# Nanobody substitutions against an ascorbate-specific EIIA protein

The target was the ascorbate-specific PTS system EIIA component from Oceanotoga.

Target sequence: MSGKHYLEAVFLNEIIPLQNIKTNINAENWEQAVRISGELLLKNKSIKENYILKMIENVKKYGPYIVISPGIALAHAESSDDVLKNDISMIILKNGVKFGNKANDPVKIIISFSAKESKSHLKILSKLSEIMDNKDFYKKITNINKSEEIYTFINK

Starting nanobody, numbered sequentially along the chain: EVQLQASGGGLVQAGGSLRLSCAASGSNFKPPETAWYRQSPGKERELVAKSFKGSTSYADSVKGRFTISNDAAKNTVDLQMNSLKPEDTAVYYCNAKIVLRVGRLRALFEVWGQGTQVTVSS

The predicted pose of the binder on its target:
Amino acid sequence: MSGKHYLEAVFLNEIIPLQNIKTNINAENWEQAVRISGELLLKNKSIKENYILKMIENVKKYGPYIVISPGIALAHAESSDDVLKNDISMIILKNGVKFGNKANDPVKIIISFSAKESKSHLKILSKLSEIMDNKDFYKKITNINKSEEIYTFINK
Amino acid sequence: EVQLQASGGGLVQAGGSLRLSCAASGSNFKPPETAWYRQSPGKERELVAKSFKGSTSYADSVKGRFTISNDAAKNTVDLQMNSLKPEDTAVYYCNAKIVLRVGRLRALFEVWGQGTQVTVSS
């Protein structure tokens, strides 16, 4: 499929592509979880490898300022030459990991995103806020075993 | 939308002082990280001073002469520049990492100010 057809598929209200949703993931710690989530963006050629390192550094440096709802972490870094396309990934861990936030740990849902410019950050956050505004979001997502079902729930 | 406004630049004699201020539109400008950068013609933009969680750091070329600080009364991030030298001539830019809230989500967002020219004559 050409790049134009890929862009058309994204405009069909697809918030997170199916290939970027993985369930039943084993991670020993938050760093490994962020790497796994970021590798989905890398696999889509949406980022360079260094972006994953920047996301990890942001979690270490800005922990209290990273948006983590109860059980949910939102990994991202600033726009840079390491971002090739806007993209979003989601992994659901088999067992939760601690990020060091007592109010929100343990985390089972890791969302990572890349954005080419500042206004793309706002658009991505708005889309995520809409799907997470469902108060049952965490419970529903963590009880779904198949990526296809999560995809349908998120992108409906 | 948060915008940064840098001010305080100008022409000053070597050995003089200037105070740059960086203000954000809106209320409650409490960024977790603020910084000042400068750019001389034909050179890349360089970090001059950074403040993060109460810790400050400075480029070697300005250490002991420049001070970054928050002014809670004015809701600004300031750069006090003392003992200015001709080589400090540059456009100065403020930068902040801010926390942006959208619904229940909070994310870091980087904002740059427009530059303010500092010229130090010998």

All structures and outcomes here were predicted computationally, and none has been tested by experiment.

## CDR3 along the target's helical surface

The first variant combined L105V and F109M in the nanobody's third binding loop, CDR3, and scored above the starting design. Leu105 had rested against the target's helical residues Leu125, Leu128, Ser129 and Met132, and the shorter valine kept all but Leu125. Phe109 had touched target Ser118 and His121, whereas methionine touched only His121. Elsewhere, binder Val102 gained packing against Ser129, and binder Lys97 lost its packing and salt bridge with target Glu78. Neither substitution could be credited alone, and both passed into the new parent, the best design so far and the basis for the next variant.

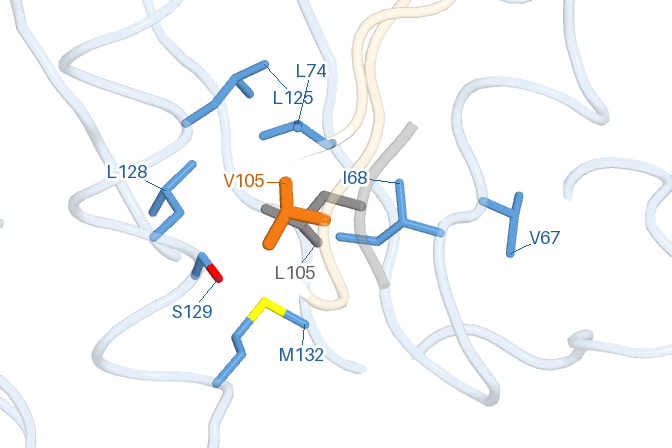
L105V beside target Leu125, Leu128, Ser129 and Met132, with the old side chain in gray, the new one in orange and target residues in blue. Only one of the repeated predictions is pictured each time, with dashes for its possible hydrogen bonds; the text counts only contacts that most of the models share.

V102S, also in CDR3, scored below the parent. Valine had packed against target Leu125, Ser126 and Ser129. Serine preserved a backbone hydrogen bond to Ser129 but packed only against Leu125, and binder Glu33 also lost its packing against target Tyr62. The small, polar serine probably covered the helix less well than valine's branched hydrocarbon.

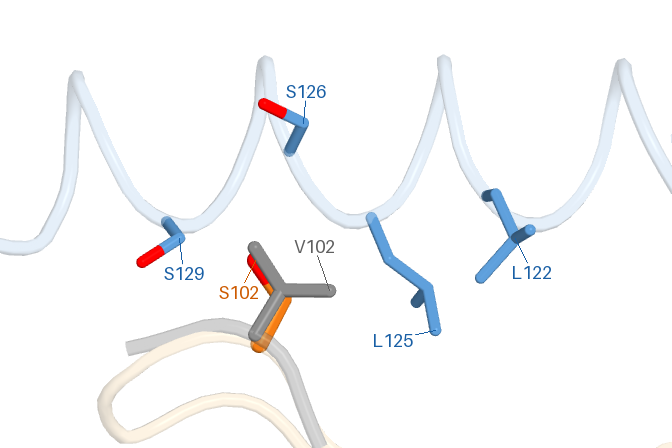
V102S with target Leu122, Leu125, Ser126 and Ser129.

With L108R and E110W near the end of CDR3, the next variant scored far below the parent. Leu108 had lain against target Tyr62 and Tyr65, with a backbone hydrogen bond to His76, while Glu110 had sat near the similarly charged target Glu78. The variant could not be placed reliably, so its contacts were unknown. Forcing a charge into leucine's place or adding tryptophan's bulk might each have been responsible.

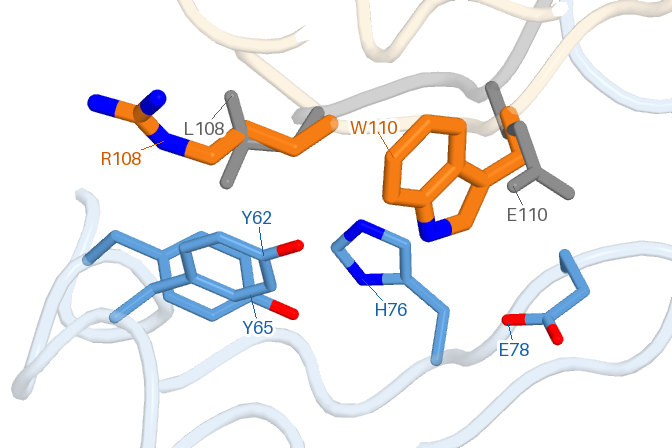
L108R and E110W with target Tyr62, Tyr65, His76 and Glu78.

The CDR3 substitution L100R scored above the parent and was carried forward. Leucine had touched target Leu122 and Leu125. Arginine kept these contacts, packed against His121 too, and formed hydrogen bonds to His121 and to both the side chain and backbone of Ser118. Its long hydrocarbon stem and polar tip seemed to suit a surface where leucines lay beside polar groups. In addition, binder framework residue Glu1 gained a hydrogen bond to Ser118, and binder Lys97 recovered its packing and salt bridge with target Glu78.

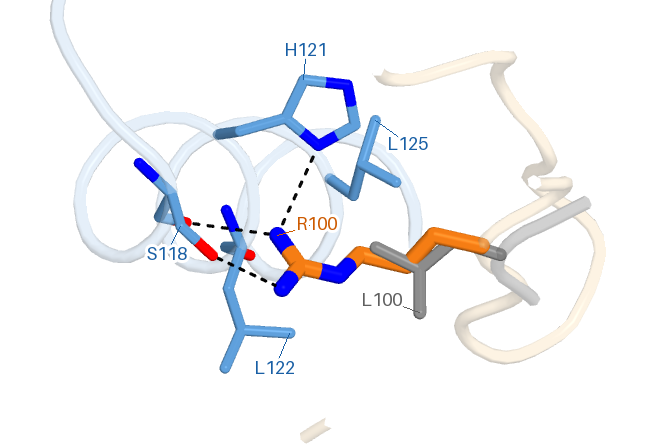
L100R with target Ser118, His121, Leu122 and Leu125.

A107S, further along the loop, scored below the parent. Alanine's methyl group had nestled among target His76, Phe113 and Leu125, but serine retained only Leu125. A hydroxyl is costly to bury without a hydrogen-bond partner, which may explain why so small a change mattered.

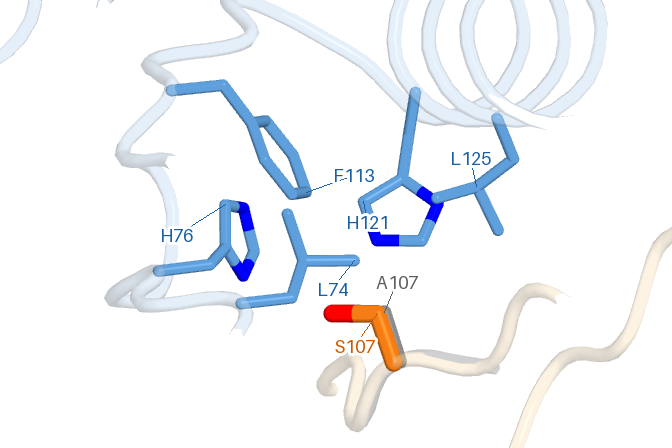
A107S with target His76, Phe113 and Leu125.

R104Q in CDR3 scored about level with the parent and was not kept. Arginine had only grazed the target around Ile68, Ser129 and Met132 to Lys135. Glutamine packed against Met132 and hydrogen-bonded to its backbone, but these closer contacts brought no clear benefit.

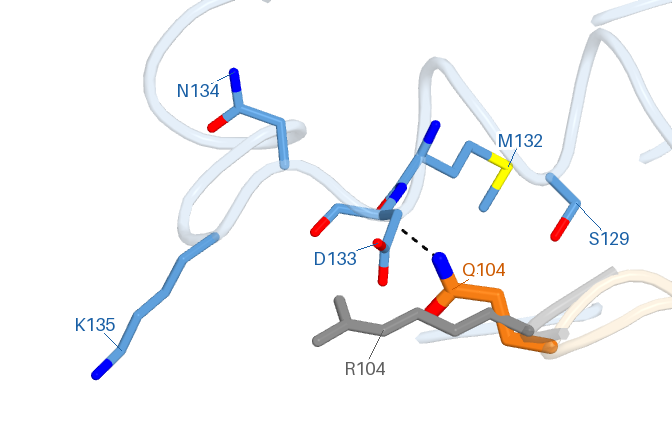
R104Q with target Ser129, Met132, Asp133, Asn134 and Lys135.

## Around the target's Tyr62

P32L, in CDR1, scored above the parent. Proline had made no consistent contact with the target, whereas leucine reached Tyr62. Laying a nonpolar side chain against the aromatic ring was a plausible source of the gain, although removing proline could also have relaxed the loop. Binder Met109 lost a contact it had by then made with target Ser118. Leu32 joined Arg100, Val105 and Met109 in the parent.

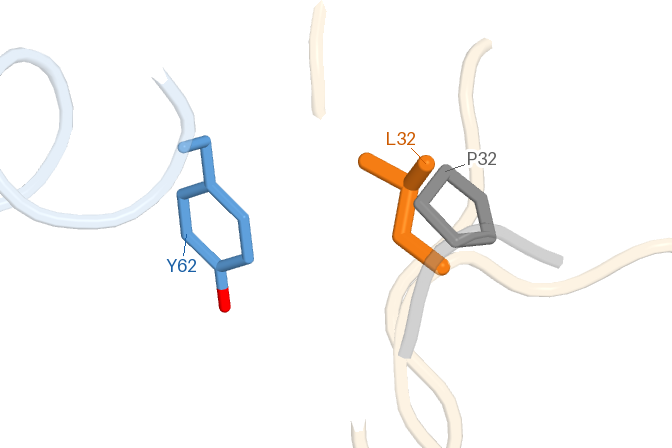
P32L with target Tyr62.

Pairing P31I in CDR1 with S55T in CDR2 left the score essentially unchanged. Neither position engaged the target steadily before or after, which fit the neutral result. Binder Met109 regained its contact with target Ser118, and binder Lys97 no longer sat near the positive charge of target Lys61, yet the parent was not displaced.

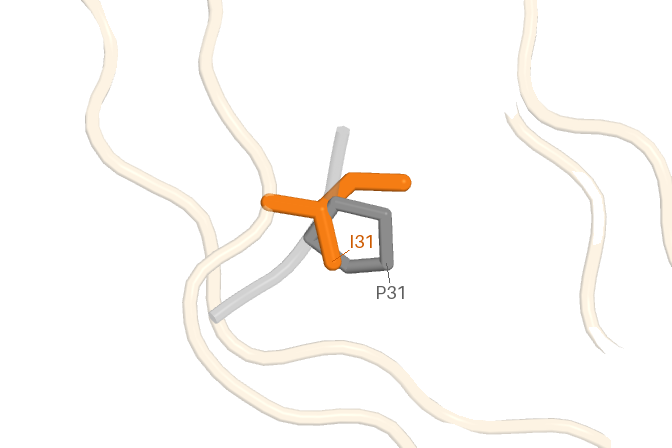
P31I, with no target residue near enough to be drawn.

Back in CDR3, L108I scored on a par with the parent and was set aside. Isoleucine kept leucine's packing against target Tyr62 and Tyr65 and its backbone hydrogen bonds to His76 and His121, losing only the contact with Glu78. The site apparently accepted either branching pattern in a nonpolar side chain of this size.

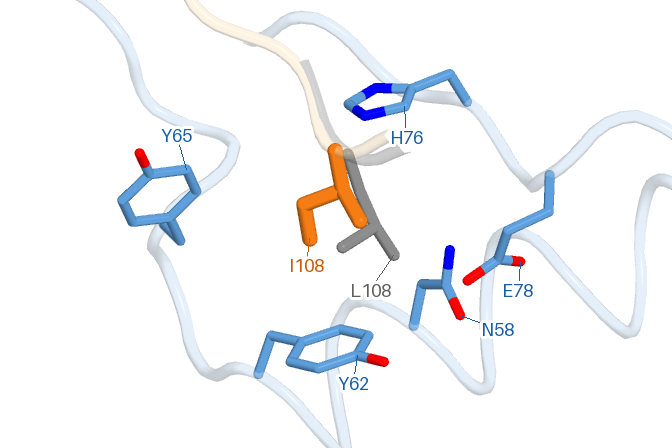
L108I with target Tyr62, Tyr65, His76 and Glu78.

## CDR3 and the target from Ser118 to Met132

A variant carrying R100G and A107G scored far below the parent. Neither glycine held a lasting target contact, so Arg100's network around Ser118 and His121 disappeared along with Ala107's packing against His76, Phe113 and Leu125. Binder Glu1, Val105 and Arg106 also lost contacts, although Val99 gained one with target Tyr65. Missing side chains and a more flexible loop could both have contributed, and the share of each substitution was unresolved.

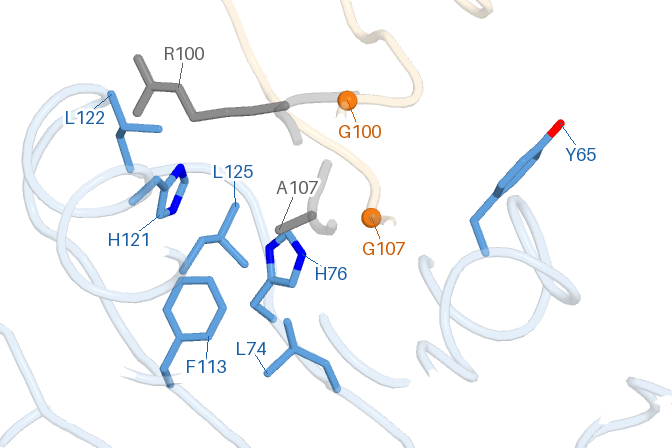
R100G and A107G with target His76, Phe113, His121, Leu122 and Leu125.

R100F, made alone, scored far below the parent. Phenylalanine packed only against target Leu122, giving up arginine's hydrogen bonds and its packing against His121 and Leu125. Binder Glu1 lost its bond to target Ser118, and binder Ala107 lost contact with target Phe113. The rigid ring had no hydrogen-bond donor and probably could not follow the helix surface as arginine had.

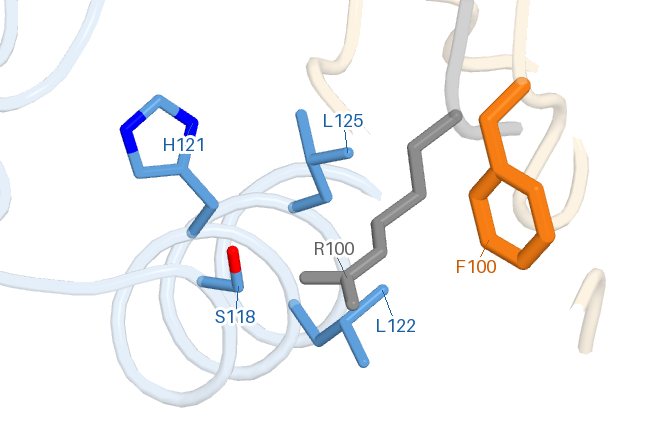
R100F with target Ser118, His121, Leu122 and Leu125.

The reversion R100L scored below the parent. Leucine merely brushed target Leu122 and Leu125, and the hydrogen bonds to Ser118 and His121 were gone. Among other shifts, binder Glu110 came near the negative charge of target Glu78. Together with the phenylalanine result, this suggested that hydrophobicity alone could not replace arginine's reach and polar tip, and Arg100 stayed.

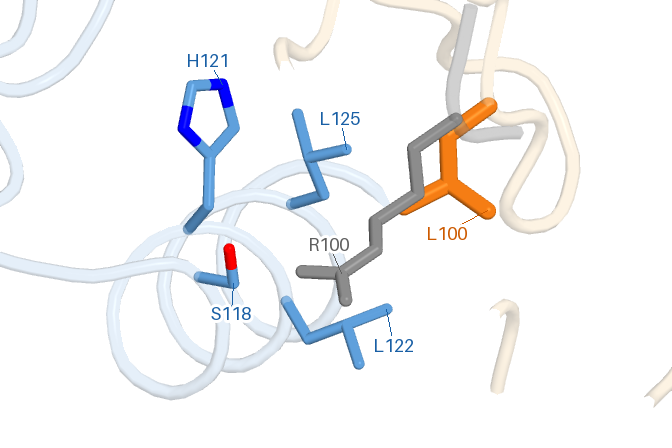
R100L with target Ser118, His121, Leu122 and Leu125.

R104Q was tried again, now on the parent containing Leu32, and scored about the same as that parent. Here arginine already hydrogen-bonded to the backbone of target Met132. Glutamine kept that bond and added packing against Met132 and hydrogen bonds to Ser129, but was not adopted. New polar contacts may only have repaid the cost of displacing water.

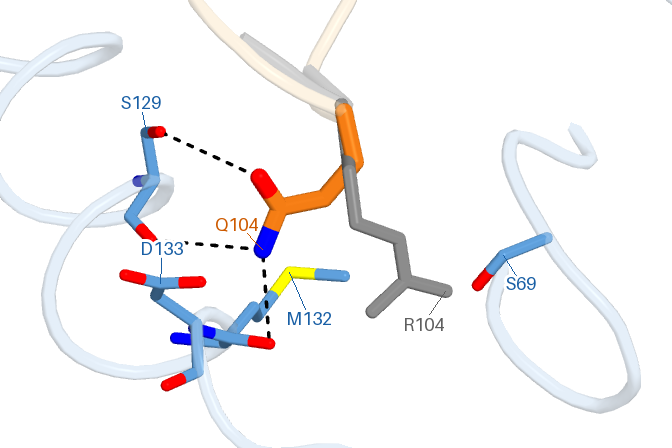
R104Q with target Ser69, Ser129, Met132 and Asp133.

## The target's tyrosines and Lys61

L32M in CDR1 scored level with the parent, which kept its leucine. Methionine lay against target Tyr62 just as leucine had, suggesting that this contact called for a nonpolar side chain of adequate reach more than for an exact shape.

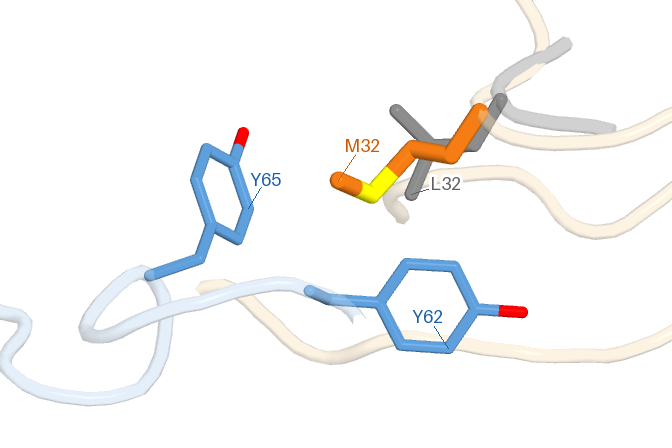
L32M with target Tyr62 and Tyr65.

Together, F52S in CDR2 and V99I in CDR3 scored neither clearly above nor below the parent and were not retained. Phe52 had packed against target Lys61 and Tyr62, while serine only skimmed Tyr62. Val99 had lacked a stable contact, and isoleucine just reached target Tyr65. Binder Glu1, Arg106 and Leu108 lost contacts as well. These losses did not explain the unchanged score, and the substitutions might have offset each other.

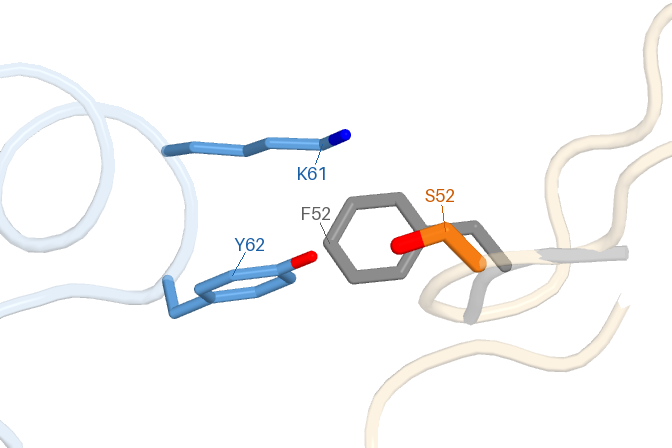
F52S with target Lys61 and Tyr62.

## The patch around the target's Leu128

V105Y in CDR3 scored far below the parent. Valine had fitted against target Leu125, Leu128 and Ser129, but the tyrosine variant gave no trustworthy binding arrangement. Since both leucine and valine had been accommodated here, the large ring may have been too bulky, though no contacts were available to confirm this.

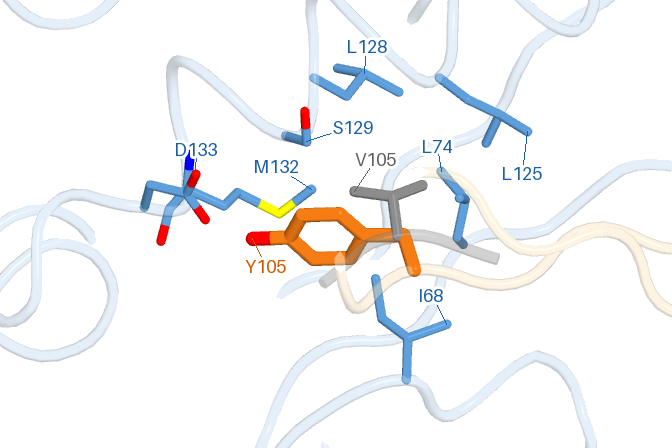
V105Y with target Leu125, Leu128, Ser129 and Met132.

## The whole interface

The best design overall carried P32L, L100R, L105V and F109M. It scored far above the starting nanobody, and its interface was predicted with moderate confidence.

Final sequence: EVQLQASGGGLVQAGGSLRLSCAASGSNFKPLETAWYRQSPGKERELVAKSFKGSTSYADSVKGRFTISNDAAKNTVDLQMNSLKPEDTAVYYCNAKIVRRVGRVRALMEVWGQGTQVTVSS

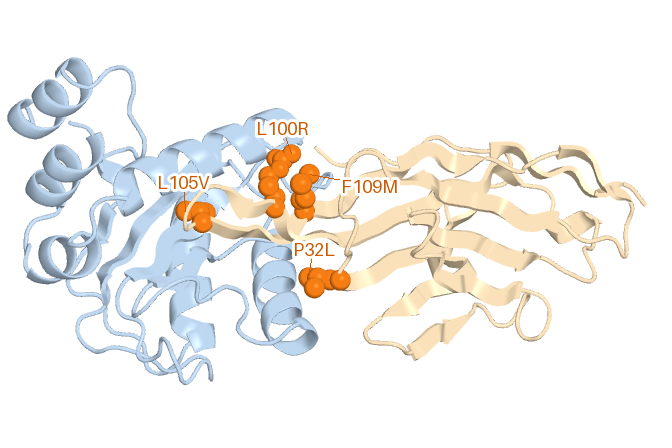
The final complex, with the target in pale blue, the binder in pale orange and side chains that differ from the start as orange spheres.

The predictions favored a binder whose CDR3 followed the target's helical surface from Ser118 to Met132. On the binder, that meant arginine at 100 for combined packing and hydrogen bonding, compact nonpolar valines at 102 and 105, and alanine at 107, although Val105 was only ever introduced alongside Met109. The target's tyrosines were suited by leucine or isoleucine at binder position 108 and leucine or methionine at 32. Salt bridges from binder Glu33 to target Lys61 and from binder Lys97 to target Glu78 were present but never tested directly.

The predictions disfavored serine at 102 or 107, leucine or phenylalanine at 100, and tyrosine at 105, as well as the pairs R100G with A107G and L108R with E110W. They were largely indifferent to the changes tried at 31, 52, 55, 99 and 104, even where those added contacts.